# An antibody against a DUF3253 domain, substitution by substitution

The surface in question was a mostly helical patch, charged in places and hydrophobic in others, near the amino terminus of a DUF3253 domain-containing protein from Pseudomonadota. The binder was an antibody Fv, numbered here sequentially along each chain.

Target: MTSTRYVERILELLAQRDSGKPICPSEVLPVEERKDKVKMEEVREAARGLERKGEIEITQKGRAVDPKSIKGPIRLRLKK

Starting antibody: VH: QVQLQQPGAELVKPGASVKLSCKASGYTLTGAWIHWVKQRPGRGLEWIGRIILGGVFIKYNEKFKSKATLTVDKPSSTAYMQLSSLTSEDSAVYYCARLLVSGDFVLDYWGQGTTVTVSS VL: QAVVTQESALTTSPGETVTLTCRSSTGAITDDNLPNWVQEKPDHLFTGLIGGTSYRFPGVPARFSGSLIGNKAALTITGAQTEDEAIYFCALLTDLYTVFGGGTKLTVL

The predicted pose of the binder on its target:
Amino acid sequence: MTSTRYVERILELLAQRDSGKPICPSEVLPVEERKDKVKMEEVREAARGLERKGEIEITQKGRAVDPKSIKGPIRLRLKK
Amino acid sequence: QVQLQQPGAELVKPGASVKLSCKASGYTLTGAWIHWVKQRPGRGLEWIGRIILGGVFIKYNEKFKSKATLTVDKPSSTAYMQLSSLTSEDSAVYYCARLLVSGDFVLDYWGQGTTVTVSS
Amino acid sequence: QAVVTQESALTTSPGETVTLTCRSSTGAITDDNLPNWVQEKPDHLFTGLIGGTSYRFPGVPARFSGSLIGNKAALTITGAQTEDEAIYFCALLTDLYTVFGGGTKLTVL
């Protein structure tokens, strides 16, 4: 089940960002938790859930990517 | 101090529309979630929907999707709810409430409510 | 959508400890349901007390605490006072909707 906390936090952070600017998934977590791989994967799962619903885009280097083929760092942004 | 300011009362005719306001003051509400709640005597609280003050993310209770429209005006930090095609079922007190995400998702501040009376 | 059930009424006395409960029709309440407790006093004066199961909003008296007990969310008032006479609503927040319980009328005699 997708974490409600992380879903709502992603949406809040994106709403606070200047138009079109992305966030990193780690921004969802307090600084002291950002190295917790289990929590980071839960954040990414929440992001994938939002992306499946069409509410956000998952990007690498400014380009939308297929979540199933992602390797390396990602960013999250509002869907245009 | 954070305040959510709502008009006290609206008297409207059946079939009309009304636009209720919820003005946030006392801090910058960029990114804050505003929830709308309906209260009728003996029927408890019904959640209508929520909107981020950026206007981008809105969710509705399915029961209210055809009744309520949520909008926001960022410059004035004011959330709006329009109720359409009013009937006597819409006579109620309507609240806005803030969801404080940084305070672990508490519905902390509530407006005093707008009493909508639908009368012919 | 979940149906959230609360005691309809409870009576306590000043100085006593009372616990209000909140149950979901869909199963056990967890931290991820973000249980909230809201107090309604006369003339529609609503105040948030607790969010995220146990987070007490600043300014809320320390006698109010939130927890999970078994499958339920709970609001405990340790050392109830006469001004605590009110209606208390539980709410569960999900990424799809928010749902309120029917409210518990607490009488302090």

Every structure and binding effect described here came from prediction, not measurement. Each trial altered the template, meaning the best design so far, and was compared with it. The starting antibody could not be placed confidently on the target.

## Light Leu34 to Phe

The first trial, light Leu34 to Phe, was predicted to weaken binding. Neither version of this CDR-L1 residue had a reliable position, so contacts could not explain why.

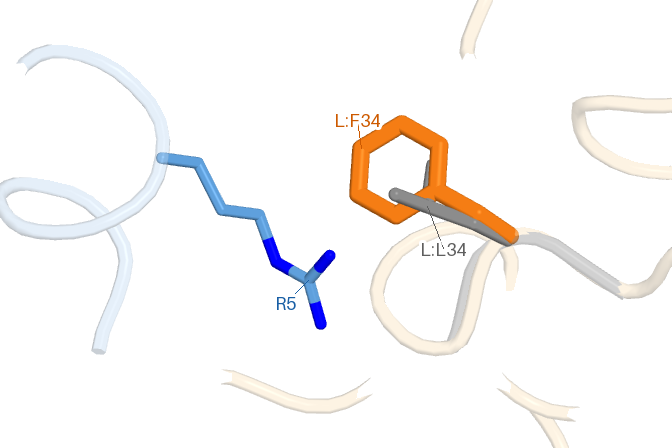
Light Leu34 to Phe near target Arg5, with the old binder laid onto the new pose, the old side chain gray, the new orange and the target blue. Each close-up shows one of several predicted models, with close polar atoms joined by dashes; a bond that most other predictions lack is treated as absent in the text.

## Heavy Arg50 to Tyr, Phe57 to Val and Phe105 to Arg

Together, heavy Arg50 to Tyr, Phe57 to Val and Phe105 to Arg came out behind in the prediction. These CDR-H2 and CDR-H3 changes left the pose unresolved and the cause unknown.

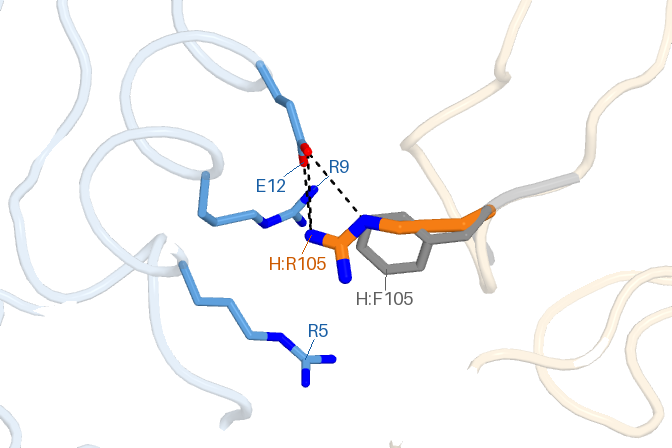
Heavy Phe105 to Arg near target Arg5, Arg9 and Glu12, with the old binder laid onto the new pose.

## Light Asp95 to Ser

Light Asp95 to Ser was predicted to strengthen binding and became the template. A credible pose emerged, with this CDR-L3 serine grazing target Val7, Glu8 and Lys53. Removing a negative charge beside Glu8 plausibly relieved repulsion.

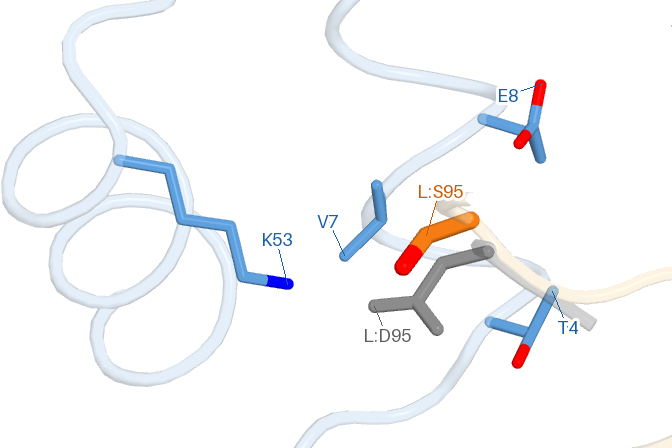
Light Asp95 to Ser near target Val7, Glu8 and Lys53.

## Heavy Asp104 to Trp, light Leu34 to Arg and Leu96 to Phe

Heavy Asp104 to Trp, with light Leu34 to Arg and Leu96 to Phe, was predicted to destabilize the complex severely. Heavy Asp104 had formed a salt bridge with target Arg5, light Leu34 had rested against target Thr4 and Arg5, and light Leu96 had lacked a lasting partner. The new pose was unreliable, but removing an acid and adding a base beside Arg5 probably hurt.

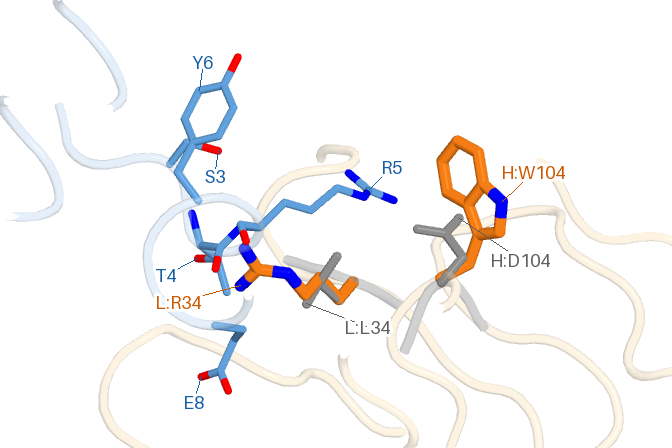
Light Leu34 to Arg and heavy Asp104 to Trp near target Thr4, Arg5 and Glu8, overlaid on the template's pose.

## Light Ser95 to Arg

Light Ser95 to Arg was predicted to diminish binding. Serine's glancing contacts gave way to an uncertain pose. Arginine might have paired with target Glu8, but perhaps it was too bulky, or repelled by target Lys53.

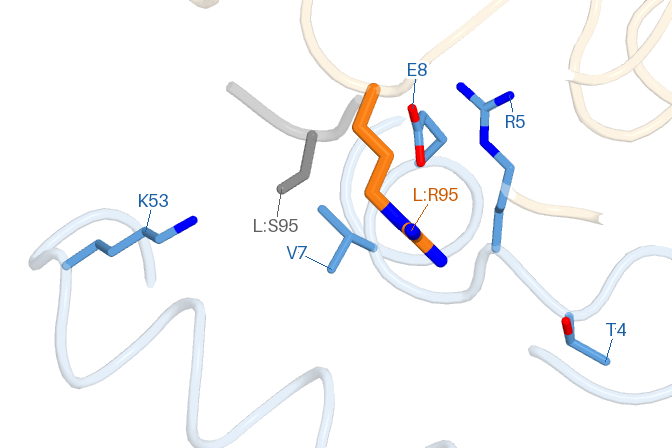
Light Ser95 to Arg near target Val7, Glu8 and Lys53.

## Heavy Gly55 to Val and Val101 to Gln, light Leu34 to Tyr

The prediction put heavy Gly55 to Val and Val101 to Gln, plus light Leu34 to Tyr, far behind. Heavy Val101 had leaned on target Glu12, while heavy Gly55 had no consistent contact. With the pose now doubtful, disturbed packing there or at light Leu34 was as plausible as a strained CDR-H2.

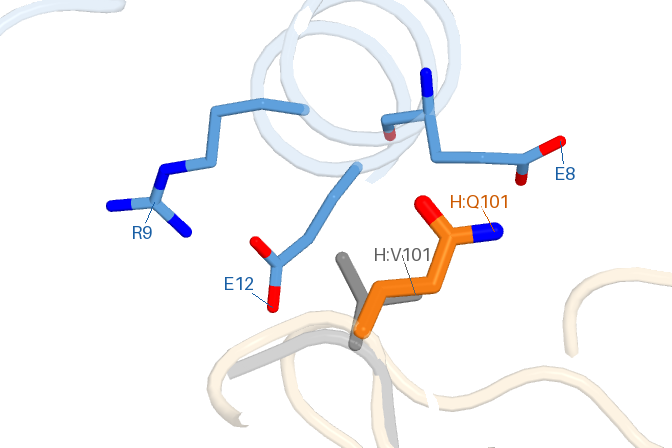
Heavy Val101 to Gln near target Glu8, Arg9 and Glu12, overlaid on the template's pose.

## Heavy Ile52 to Tyr, light Asp31 to Trp and Leu34 to Ser

Heavy Ile52 to Tyr, light Asp31 to Trp and light Leu34 to Ser were together predicted to weaken binding greatly, leaving no trustworthy pose. Heavy Ile52 had sat against target Ala15, and light Asp31 had paired with target Arg5. Crowding, the missing charge or the shortened light position 34 could each have contributed.

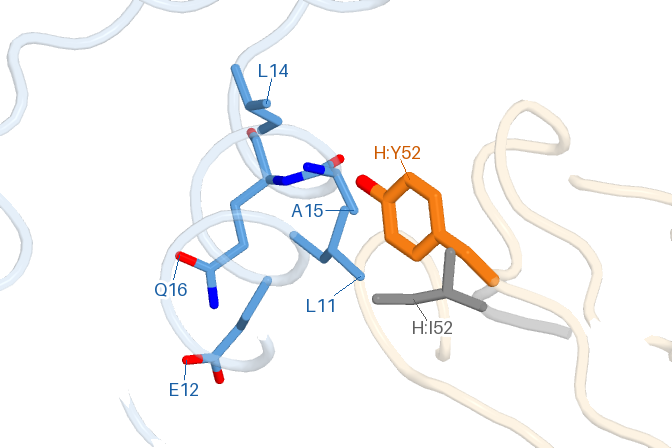
Heavy Ile52 to Tyr near target Leu11, Glu12 and Ala15, overlaid on the template's pose.

## Light Asp32 to Gly

Light Asp32 to Gly was predicted to destabilize the complex sharply. This CDR-L1 aspartate had hydrogen-bonded to target Ser3 and Thr4, including the Thr4 backbone. Aspartate is well suited to capping the start of a helix, and glycine's lack of a side chain may explain why the pose became uncertain.

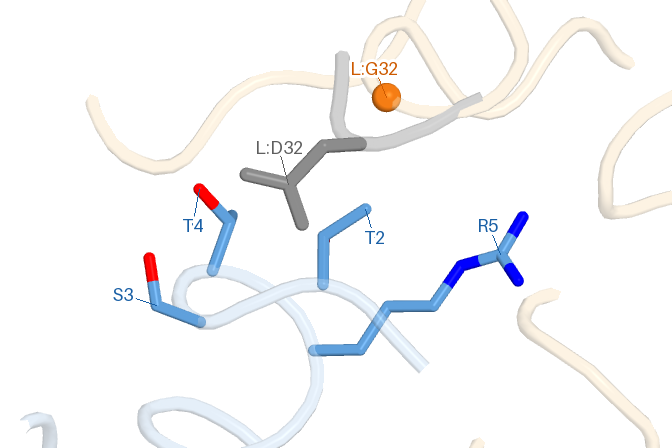
Light Asp32 to Gly near target Thr2, Ser3, Thr4 and Arg5.

## Heavy Ile52 to Arg

With heavy Ile52 to Arg, predicted binding diminished steeply and no clear pose remained. Isoleucine had offered a compact nonpolar surface to target Ala15, a spot that probably suited a long, charged side chain poorly.

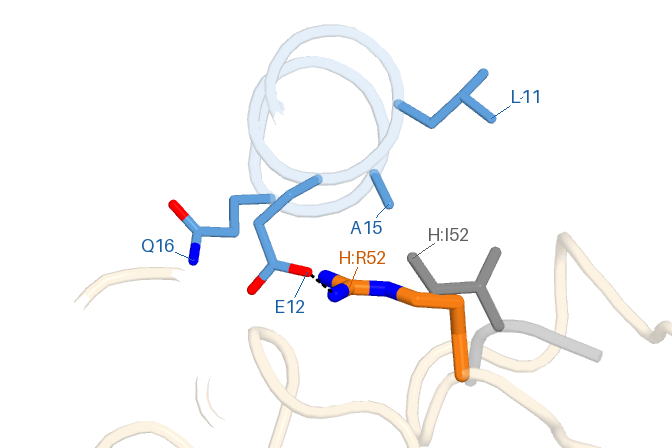
Heavy Ile52 to Arg near target Leu11, Glu12, Ala15 and Gln16.

## Heavy Trp33 to His, light Asp31 to Trp and Ser95 to Glu

Heavy Trp33 to His, alongside light Asp31 to Trp and Ser95 to Glu, came out far behind in the prediction. Heavy Trp33 in CDR-H1 had hydrogen-bonded to target Glu8 while covering target Leu11. The smaller histidine, the lost light Asp31 salt bridge and an acid returning near Glu8 were all suspects, with no dependable pose to separate them.

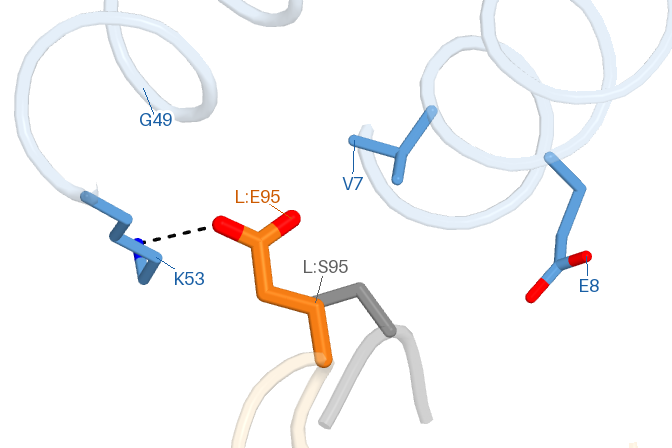
Light Ser95 to Glu near target Val7, Glu8 and Lys53.

## Light Asp32 to Gln

A large weakening of binding was predicted for light Asp32 to Gln, and the pose was again unclear. Glutamine can hydrogen-bond, but it is longer and neutral. Taken with glycine, this suggested that target Ser3 and Thr4 favored aspartate's particular reach and charge.

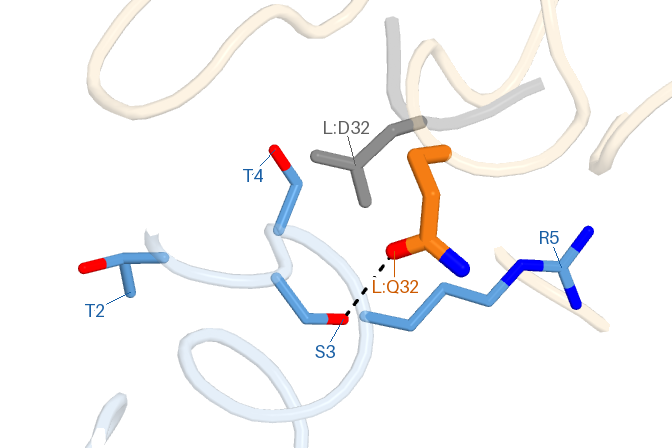
Light Asp32 to Gln near target Thr2, Ser3, Thr4 and Arg5.

## Light Asp31 to Tyr

Light Asp31 to Tyr was predicted to destabilize the complex. Tyrosine could not reproduce the salt bridge to target Arg5, and no convincing pose replaced the old one. The charge probably mattered, consistent with both trials containing tryptophan here.

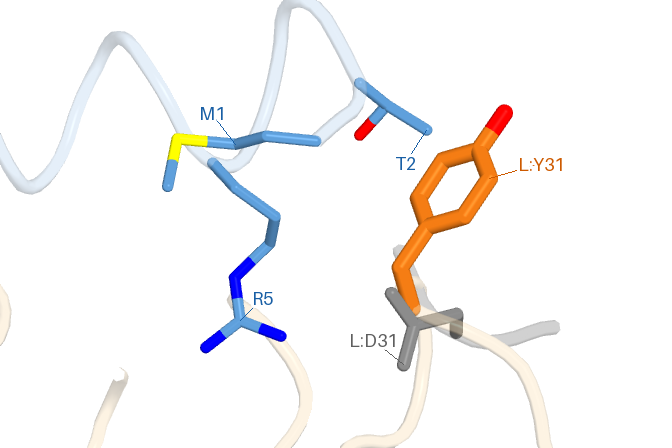
Light Asp31 to Tyr near target Met1, Thr2 and Arg5.

## Heavy Thr30 to Val and Phe105 to Gln, light Leu96 to Ile

Heavy Thr30 to Val and Phe105 to Gln, with light Leu96 to Ile, were predicted to diminish binding heavily. Heavy Thr30 had touched target Gln16, and heavy Phe105 had lain against target Arg5 and Glu8. Polar glutamine may have covered their aliphatic stems poorly, although the combined changes and doubtful pose left that unproven.

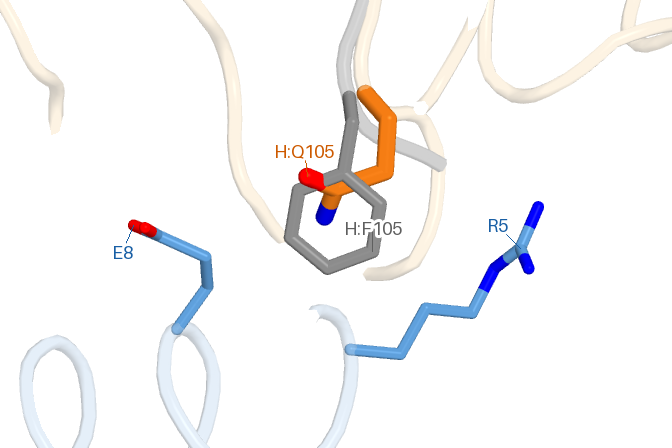
Heavy Phe105 to Gln near target Arg5 and Glu8, overlaid on the template's pose.

## Heavy Leu53 to Pro, light Ser95 to Asp and Leu96 to Glu

Heavy Leu53 to Pro, combined with light Ser95 to Asp and Leu96 to Glu, fell behind in the prediction and had no firm pose. Neither leucine had held a persistent contact. Restoring the acid near target Glu8 may have been enough, though proline could also have distorted CDR-H2.

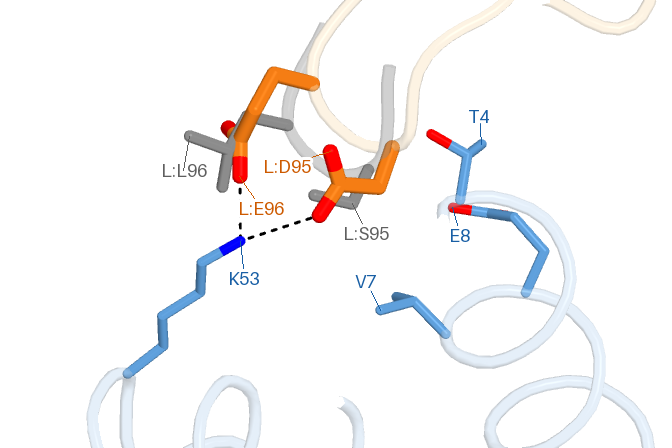
Light Ser95 to Asp and Leu96 to Glu near target Val7, Glu8 and Lys53.

## Heavy Gly31 to Asp and Arg50 to Asp, light Asp32 to Gly

Heavy Gly31 to Asp and Arg50 to Asp, plus light Asp32 to Gly, were predicted to weaken binding. Heavy Gly31 had skimmed target Glu12 and Gln16, and heavy Arg50 had formed a salt bridge with target Glu8. Acids facing those glutamates looked unfavorable, yet the light-chain glycine alone had been predicted to cost more. The uncertain pose did not explain that difference.

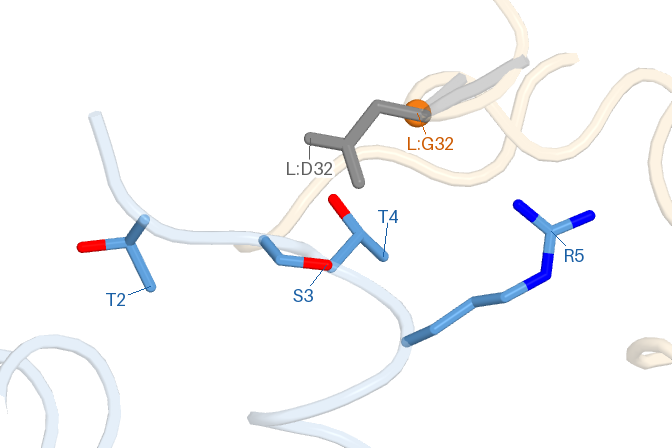
Light Asp32 to Gly near target Ser3 and Thr4, overlaid on the template's pose.

## Heavy Val101 to Phe and Phe105 to Ile, light Leu96 to Asp

Heavy Val101 to Phe and Phe105 to Ile, with light Leu96 to Asp, were predicted to boost binding greatly, and all were kept. Where valine had met target Glu12, heavy Phe101 lay against target Met1, Arg5 and Arg9, a reasonable setting for an aromatic ring. Heavy Ile105 preserved nonpolar contact with target Arg5 and Glu8.

Light Asp96 made a salt bridge to target Lys53 where leucine had held nothing, and light Ser95 gained a hydrogen bond to that lysine. Like charges also drew close: light Asp96 to target Glu55, and heavy Lys59 to target Lys53. No substitution could be credited individually.

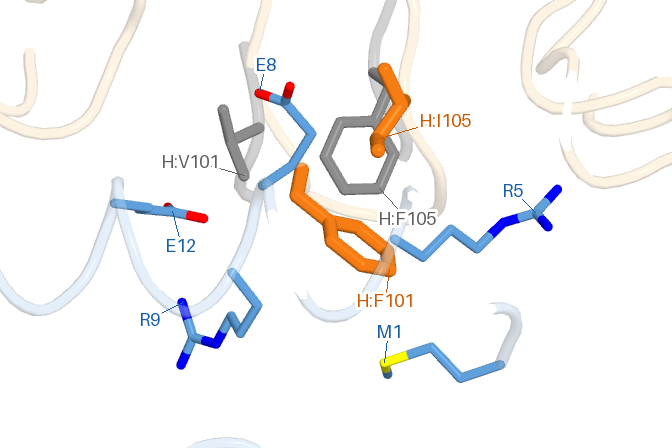
Heavy Val101 to Phe and Phe105 to Ile near target Met1, Arg5, Glu8, Arg9 and Glu12.

## Heavy Phe101 and Ile105 with light Ser95 and Asp96

This combination was the best design, far ahead of the start in the prediction, with an interface modelled at moderate confidence.

Final antibody: VH: QVQLQQPGAELVKPGASVKLSCKASGYTLTGAWIHWVKQRPGRGLEWIGRIILGGVFIKYNEKFKSKATLTVDKPSSTAYMQLSSLTSEDSAVYYCARLLFSGDIVLDYWGQGTTVTVSS VL: QAVVTQESALTTSPGETVTLTCRSSTGAITDDNLPNWVQEKPDHLFTGLIGGTSYRFPGVPARFSGSLIGNKAALTITGAQTEDEAIYFCALLTSDYTVFGGGTKLTVL

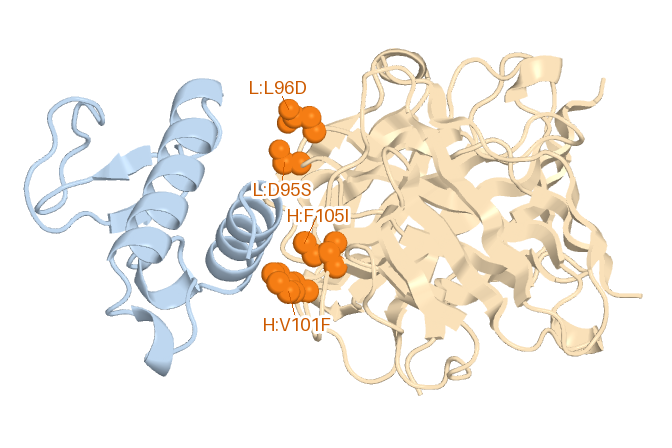
The final complex, with the target pale blue, the binder pale orange and side chains differing from the start as orange spheres.

So what did this target want? The predictions favored acids around its Arg5, from light Asp31 and heavy Asp104, and light Asp32 at the start of its helix. Target Glu8 was met by a base and a hydrogen-bond donor, heavy Arg50 and Trp33. Small, neutral light Ser95 and acidic light Asp96 engaged target Lys53, while heavy Lys59 paired with target Glu55.

Nonpolar side chains supplied the packing: light Leu34 and heavy Phe101 and Ile105 around target Arg5, heavy Leu100 on target Glu12, and heavy Ile52, Val56 and Phe57 across target Leu11, Leu14, Ala15 and Leu78.

The single substitutions gave the clearest warnings. The predictions disfavored replacing light Asp31 or Asp32, an aromatic ring at light 34, a charge of either sign at light 95, and a long, charged side chain at heavy 52.